# Nanobody variants against the DUF2087 domain-containing protein

## The starting design

The target is a DUF2087 domain-containing protein from *Arthrobacter terrae*, and the sequence shown may be one domain of it. The binder is a nanobody, a single antibody domain that usually meets its target through three loops, CDR1, CDR2 and CDR3. Both the structures and the verdicts on binding described here were computed, not measured in a laboratory.

Target sequence: MLTGIPRNAADRDEVLAHLVIRLFGTEDVLSEPEVNRLLSTVTADVPTLRRALVDFAFLRRDRDGSLYWRTA

Starting nanobody: QVQLQESGGGLVQAGGSLRLSCAASGTFIGNKIMGWYRQAPGKQREWVAGISFRGSAAYADFVKGRFTISRDNAKNTVFLQMNSLKPEDTAVYYCNRVEAVDDDEPVPWGKGTQVTVSS

Predicted structure:
């Protein structure tokens, strides 16, 4: 269970990259509830982790946050 | 010159089925994430379902289990199979490319296709 996102950019990016590969398929599209369900397996603070994955470009989402997919 | 043409709507009784089609011209959609959206009178347009270029699909909670999105890239077309329809599914249905905030030039919305579900 992740207790927090590293503050150091290199450590943060390593953790986020590892999580995105572990939790999401390269071809998958997911609704926000599906993303939340997957993130809940690794964090108690789902909104913070979801926001970080999008902000640091490991996930993309549509304009209204309905659909998510991996960047790479 | 890019156009999206939705079809297949109509009037149906609750519990019935419809199959919507979205034919694209002026752009190839086979390498794009495509979505179905709906808009009821007086409401904002809302996402219904999305499909990746390889066919992975996701659905809004309110329609999951009843609708199936699919695509035929050879026909440059996306479909929405709608089963077990409810009166609250009544809306104009639209397809479009699913766009992130930073995406390229938007695809214009089509006219949509009216779905009316009677009780």
């Amino acid at each position: 269970m992740l207790t927090g996102i590293p503050r150091n950019a290199a450590d943060r990016d390593e953790v986020l990259a590892h999580l995105v590969i572990r939790l999401f398929g390269t071809e998958d599209v997911l609704s926000e509830p599906e993303v939340n369900r997957l993130l809940s397996t690794v964090t108690a603070d789902v909104p913070t982790l979801r926001r970080a994955l999008v902000d640091f470009a490991f996930l993309r989402r549509d304009r209204d946050g309905s659909l998510y997919w991996r960047t790479a | 010159q890019v156009q999206l043409q939705e079809s297949g709507g109509g009037l149906v009784q609750a519990g019935g089925s419809l199959r919507l089609s979205c034919a694209a011209s002026g752009t190839f959609i086979g390498n794009k994430i495509m979505g179905w959206y709906r808009q009821a009178p007086g409401k904002q347009r809302e996402w219904v379902a999305g499909i990746s270029f390889r066919g992975s699909a996701a659905y809004a909670d309110f329609v999951k289990g009843r609708f199936t999105i699919s695509r035929d890239n050879a026909k440059n077309t996306v479909f929405l199979q709608m089963n077990s329809l409810k009166p609250e599914d009544t809306a104009v249905y639209y397809c479009n490319r699913v766009e992130a905030v930073d995406d390229d030039e938007p695809v214009p919305w089509g006219k949509g296709t009216q779905v009316t579900v009677s009780s």

Residues are numbered sequentially along each chain, not by an antibody scheme. In the starting design, CDR2 contained small residues such as Gly50, Ser52 and Ala58, along with Phe53 and Arg54. CDR3 was strongly acidic, with Glu99, Asp102, Asp103, Asp104 and Glu105. How this nanobody sat on the target was unclear: the modelling gave no placement reliable enough to assign contacts to individual residues. Each variant was compared with the best design so far, and its mutations were kept only if it ranked higher.

## Ala58Tyr/Asp103Tyr

This variant put a tyrosine in CDR2 at position 58 and another in CDR3 at position 103. Its predicted affinity decreased, so neither mutation was kept. Ala58 is small and apolar, while Asp103 is negatively charged; both gave way to a large aromatic ring. No dependable pose existed before or after the change, so contacts cannot explain the result or divide the blame between the two.

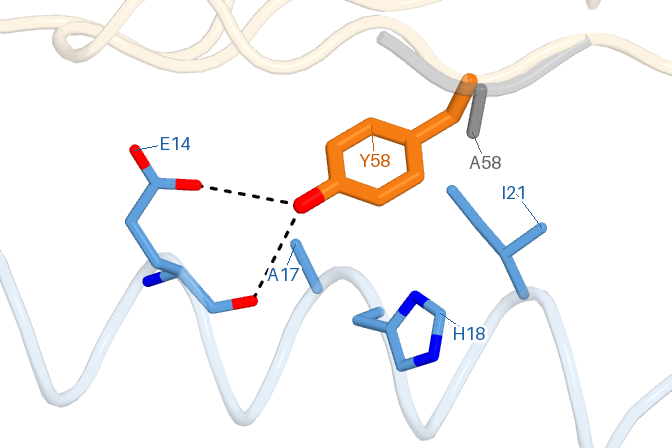
Ala58Tyr with the earlier binder laid onto the variant's pose, near target residues Glu14, Ala17, His18 and Ile21; the old side chain is gray, the new one orange and the target's residues blue. Each close-up shows one of several predicted models, with close polar atoms joined by dashes; the text follows the consensus of the predictions, so the two can differ.

## Gly50Leu/Arg54Lys

Both mutations fell in CDR2: Gly50 gained a bulky apolar side chain, and Arg54 became another positively charged residue. The variant was inferior by the score, and the starting design remained the best. Since Arg54Lys preserved the charge, the larger chemical change was at position 50. That does not show which mutation was responsible, and the uncertain poses offered no contacts to settle it.

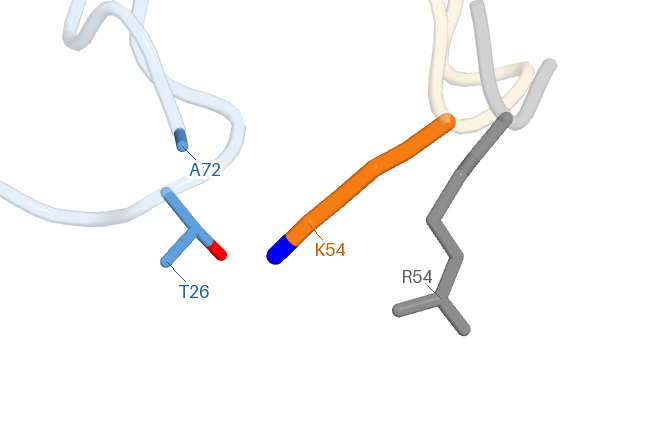
Arg54Lys with the earlier binder laid onto the variant's pose, near target residues Thr26 and Ala72.

## Glu99Tyr/Asp103Tyr

Here two acidic residues in CDR3 were both replaced by tyrosine. Predicted binding was weaker, and the mutations were dropped. The loop lost two negative charges and gained two aromatic rings. Losing the charge of Asp103 may have mattered on a target with many arginines, but this is only an inference: neither model placed these residues reliably, and the mutations were made together.

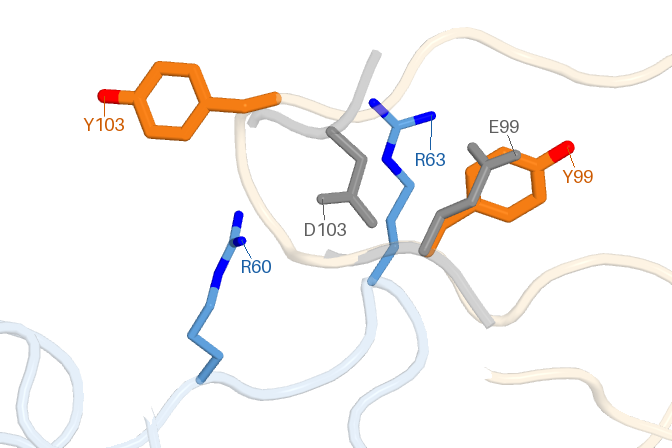
Glu99Tyr and Asp103Tyr in close-up, with target residues Arg60 and Arg63.

## Glu99Gly/Asp103Asn

The same two CDR3 positions changed again, this time to glycine, which has no side chain, and to asparagine, which is polar but uncharged. The predicted effect was negative, so the best design so far was unchanged. Asparagine is close to aspartate in size, so the main loss at position 103 was charge. At position 99 the whole acidic side chain disappeared. Without a trustworthy pose, the two effects could not be separated.

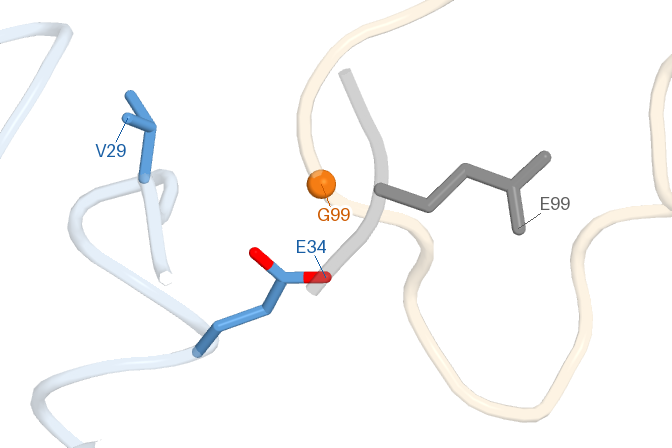
Glu99Gly with the earlier binder laid onto the variant's pose, near target residues Val29 and Glu34.

## Glu99Asp

This single mutation in CDR3 shortened the acidic side chain at position 99 while keeping its negative charge. By the score the variant was inferior, and Glu99 stayed. Because the charge was preserved, its loss cannot be the reason here. The shorter reach of aspartate is the obvious difference, but no reliable contacts were available to show what that reach had been doing.

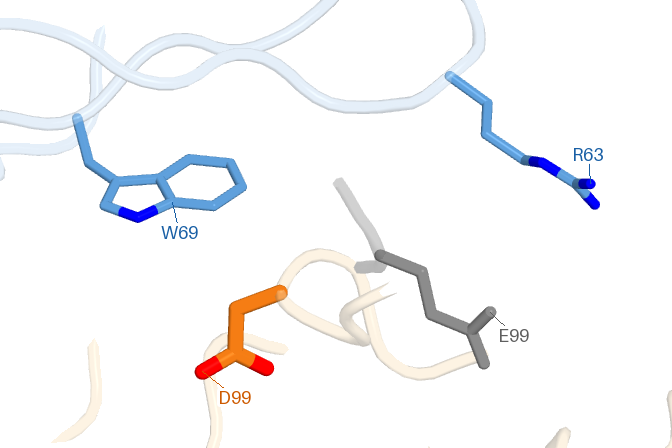
Glu99Asp in close-up, with target residues Arg63 and Trp69.

## Pro106Val

Pro106, near the end of CDR3, was replaced by valine, another apolar residue but one without proline's rigid ring. Predicted affinity was essentially unchanged, and the mutation was not carried forward. The starting pose gave no dependable view of Pro106. In the variant's model, Val106 made no lasting contact with the target, which fits a position with little direct influence on binding.

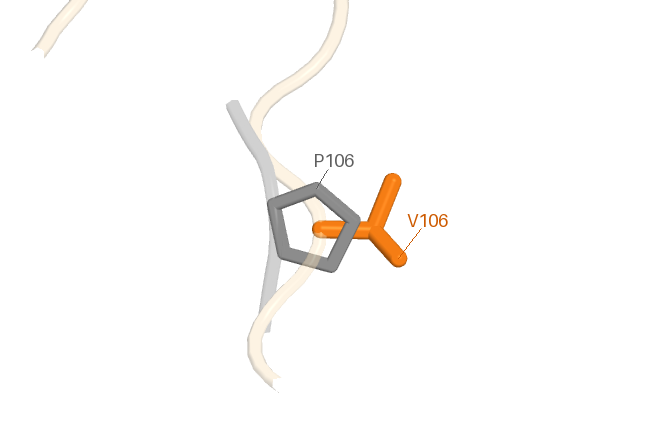
Pro106Val in close-up, with no target residue close enough to be drawn.

## Asp102Tyr

In the middle of CDR3, Asp102 became tyrosine, exchanging a compact negative charge for a large, uncharged aromatic side chain. Predicted binding was weaker than for the best design so far, so Asp102 was retained. The lost charge is a plausible reason, given the target's many arginines. The poses were too uncertain to name a partner for either side chain.

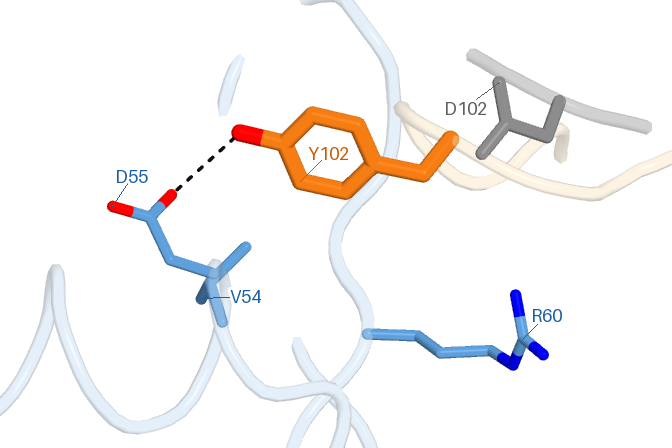
Asp102Tyr in close-up, with target residues Val54, Asp55 and Arg60.

## Glu99Lys

Position 99 in CDR3 changed once more, from negatively charged glutamate to positively charged lysine. The variant was superior by the score and became the best design so far, so Lys99 was carried forward. In its model, Lys99 lay at the edge of a target patch made up of Arg61, Asp62, Arg63 and Trp69, touching it only lightly. Attraction to Asp62 may have helped, but such slight contact is thin evidence, and there was no reliable earlier pose for comparison.

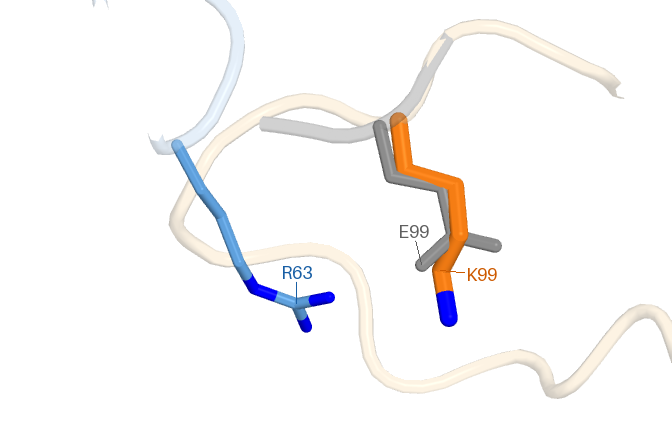
Glu99Lys in close-up, with target residue Arg63.

## Asp104Tyr

With Lys99 in place, Asp104 in CDR3 was replaced by tyrosine. The predicted effect was neutral, and the best design so far kept Asp104. Neither the aspartate nor the tyrosine held a stable contact with the target. That probably explains why even a large change in size and charge made so little difference here.

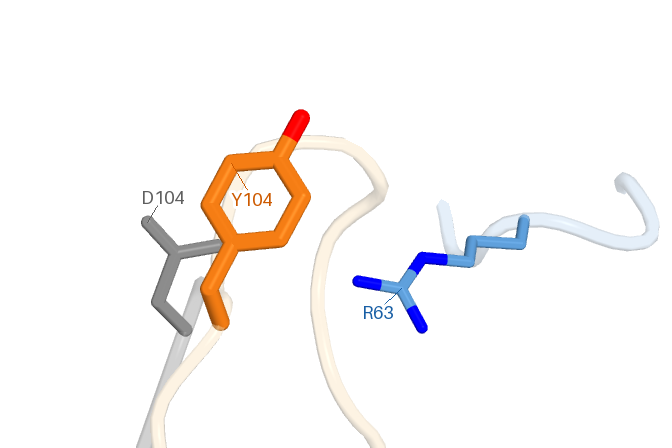
Asp104Tyr in close-up, with target residue Arg63.

## Asp102Trp

This variant placed tryptophan, the largest aromatic residue, at position 102 of CDR3. Predicted affinity decreased sharply, and the mutation was rejected. In the best design so far, Asp102 formed a salt bridge with the target's Arg60. Tryptophan has no negative charge with which to replace it, a likely reason for the drop. The variant's own pose was too uncertain to show where the new ring went.

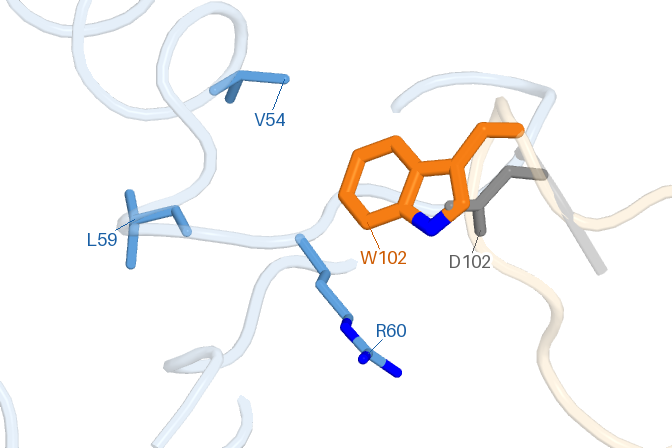
Asp102Trp in close-up, with target residues Val54, Leu59 and Arg60.

## Asp102Gln

Glutamine was tried at the same CDR3 position, giving a polar side chain without a charge. The variant was far inferior by the score, so Asp102 stayed. Glutamine can still form hydrogen bonds, but it cannot form the salt bridge that Asp102 made with Arg60 of the target. The result suggests that polarity alone is a poor substitute for negative charge here, although no dependable pose showed what Gln102 did instead.

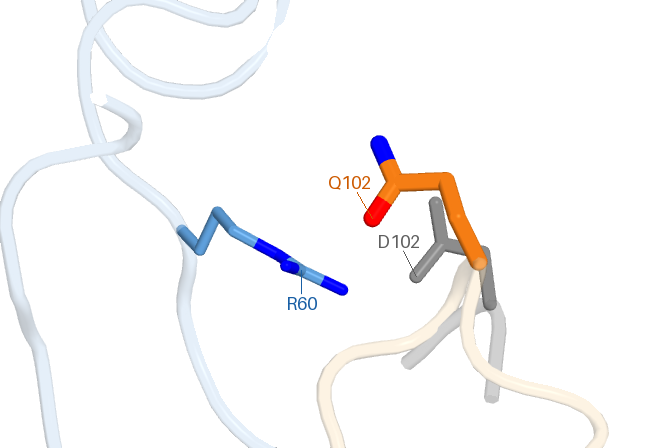
Asp102Gln in close-up, with target residue Arg60.

## Ala58Lys/Asp103Tyr

One mutation put a long, positively charged side chain in CDR2, and the other put an aromatic one in CDR3. Predicted binding was much weaker, and both were discarded. Ala58 had nestled against Val29 and Leu30 of the target, whereas Asp103 had held no stable contact. A charged lysine is poorly suited to an apolar spot, which may account for part of the loss. Still, the mutations were made together, and the variant's pose was not reliable.

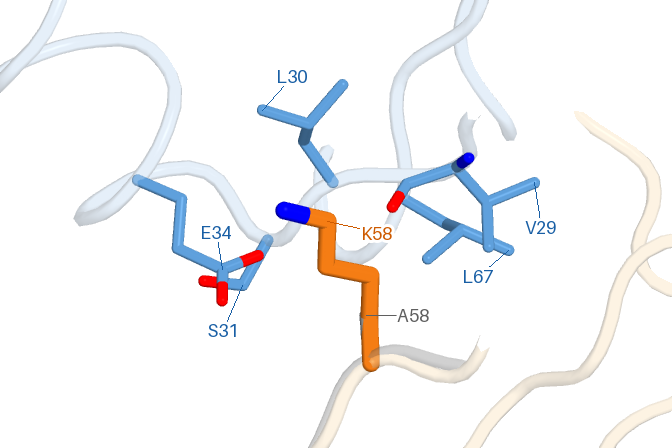
Ala58Lys, with the variant laid onto the earlier design's pose, near target residues Val29, Leu30, Ser31, Glu34 and Leu67.

## Val101Glu

In CDR3, apolar Val101 became negatively charged glutamate. The predicted effect was positive, and the variant became the best design so far, now with Lys99 and Glu101. Val101 had formed a hydrogen bond between its backbone and that of the target's Arg61, while its side chain rested against Arg63. Glu101 kept the backbone bond, lay against both arginines and added a salt bridge with Arg61. This new charge pairing is the likely reason for the gain. Elsewhere, the binder's Lys64 also formed a salt bridge with the target's Glu34.

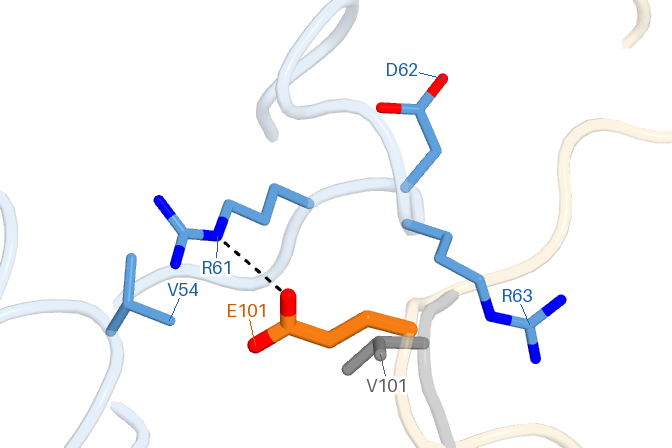
Val101Glu in close-up, with target residues Val54, Arg61, Asp62 and Arg63.

## Ile29Phe/Arg54Ala

This variant exchanged one apolar residue for a larger aromatic one in CDR1 and cut a long, charged side chain down to alanine in CDR2. It was superior by the score, so Phe29 and Ala54 joined the best design so far. The contacts do not explain why. Position 29 had no stable target contact before or after. Arg54 had lain against the target's Glu27 and formed a salt bridge with it; Ala54 kept the touch but lost the bridge. The bridge between the binder's Lys64 and Glu34 also vanished. Neither mutation can be credited separately.

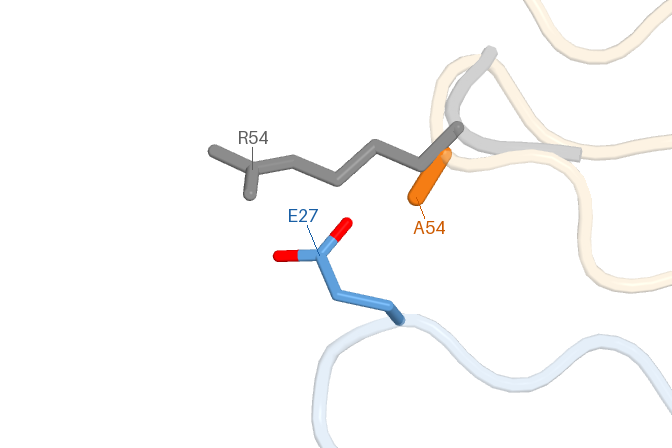
Arg54Ala in close-up, with target residue Glu27.

## Ser52Arg/Asp102Gln

Ser52 in CDR2 became a long, positively charged arginine, while Asp102 in CDR3 became uncharged glutamine. Predicted affinity decreased greatly, and neither mutation was kept. Ser52's side chain had formed a hydrogen bond to the backbone of the target's Glu27, and Asp102 had its salt bridge with Arg60. Losing that charge pairing probably contributed, since Asp102Gln alone had also done badly. How much Ser52Arg added is unknown, and the variant's pose was unclear.

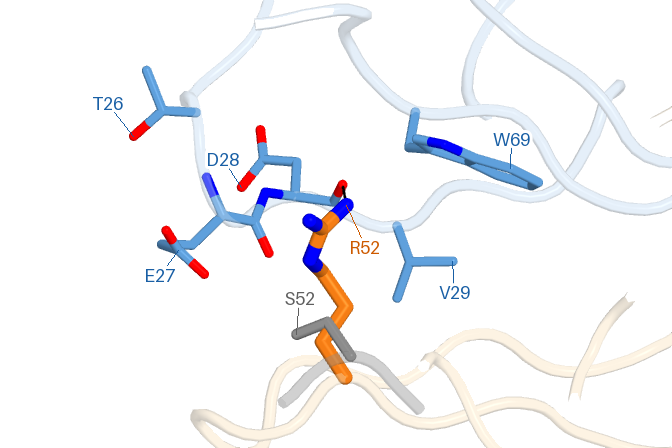
Ser52Arg in close-up, with target residues Thr26, Glu27, Asp28, Val29 and Trp69.

## Phe53Ser/Asp103Glu

In CDR2, a large aromatic residue gave way to a small polar one; in CDR3, an aspartate became the slightly longer glutamate. Predicted binding was stronger, and both mutations were carried forward. Phe53 had made no stable contact, while Ser53 just reached the target's Glu27. Position 103 kept its negative charge, but its faint contact moved from Arg63 to Arg60. Nearby, Ser52 now also rested on Val29, Val98 on Asp62 and Ala100 on Arg60. This broader contact may explain the gain, though the two mutations cannot be separated.

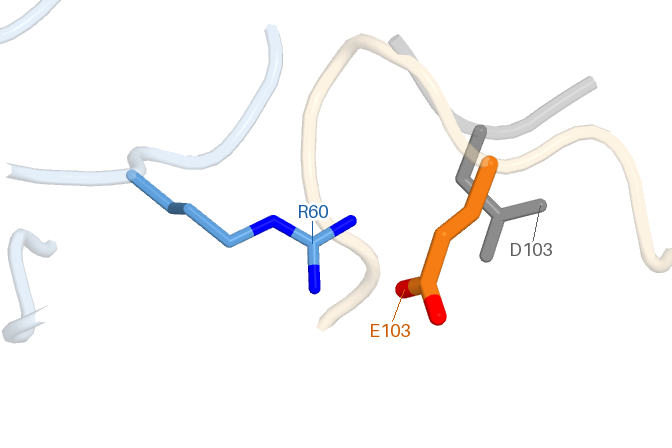
Asp103Glu in close-up, with target residue Arg60.

## The final design

The Phe53Ser/Asp103Glu variant was the best overall. It carried Phe29, Ser53, Ala54, Lys99, Glu101 and Glu103, and its predicted binding was far stronger than that of the starting design. Unlike the start, it had a confidently modelled interface.

Final nanobody: QVQLQESGGGLVQAGGSLRLSCAASGTFFGNKIMGWYRQAPGKQREWVAGISSAGSAAYADFVKGRFTISRDNAKNTVFLQMNSLKPEDTAVYYCNRVKAEDEDEPVPWGKGTQVTVSS

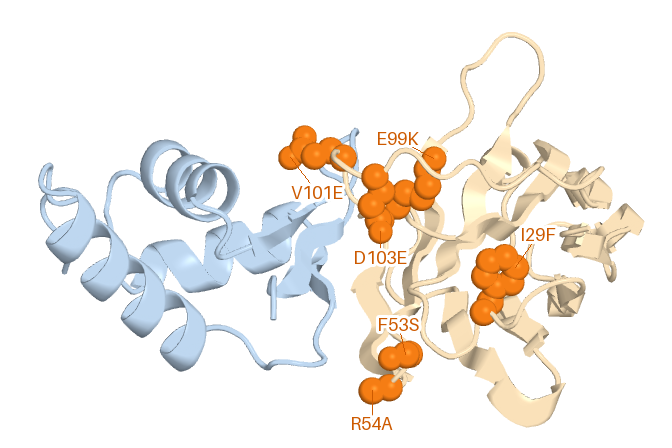
The whole final complex, with the target in pale blue, the binder in pale orange and the side chains that differ from the start as orange spheres.

## What this target wants from a binder

The predictions favor a CDR3 that brings negative charge to the target's arginines. Asp102 is the clearest case: tyrosine, tryptophan and glutamine each lowered predicted affinity when tried alone, and the modelled salt bridge with Arg60 offers a consistent reason. Glutamate at 101 is also well supported, since that single mutation added a salt bridge with Arg61.

More negative charge is not better everywhere. At 99, lysine was favored over glutamate, and aspartate did worse than glutamate. Position 103 seems to suit an acidic residue, but every mutation there came with another, so that lesson is tentative.

CDR2 calls for small side chains close to the target. Ser52 bonds to the backbone of Glu27, Ser56 does the same with Val29, and Ala58 fits against Val29 and Leu30. Large or charged replacements at 52 and 58 accompanied losses, though never alone. Alanine at 54 and serine at 53 appeared in improved variants, again with partners.

Ile33, Trp47, Val98 and Ala100 complete the modelled interface, largely through apolar contact with residues such as Val29, Leu67 and Trp69. None was mutated, so keeping them is a sensible default, not a tested rule. Positions 104 and 106 made no lasting contact and tolerated the single changes tried, so they offer little direct leverage. Above all, the predictions advise against removing the charge at 102, and they give reason for caution about putting bulk or positive charge into the tight CDR2 contacts.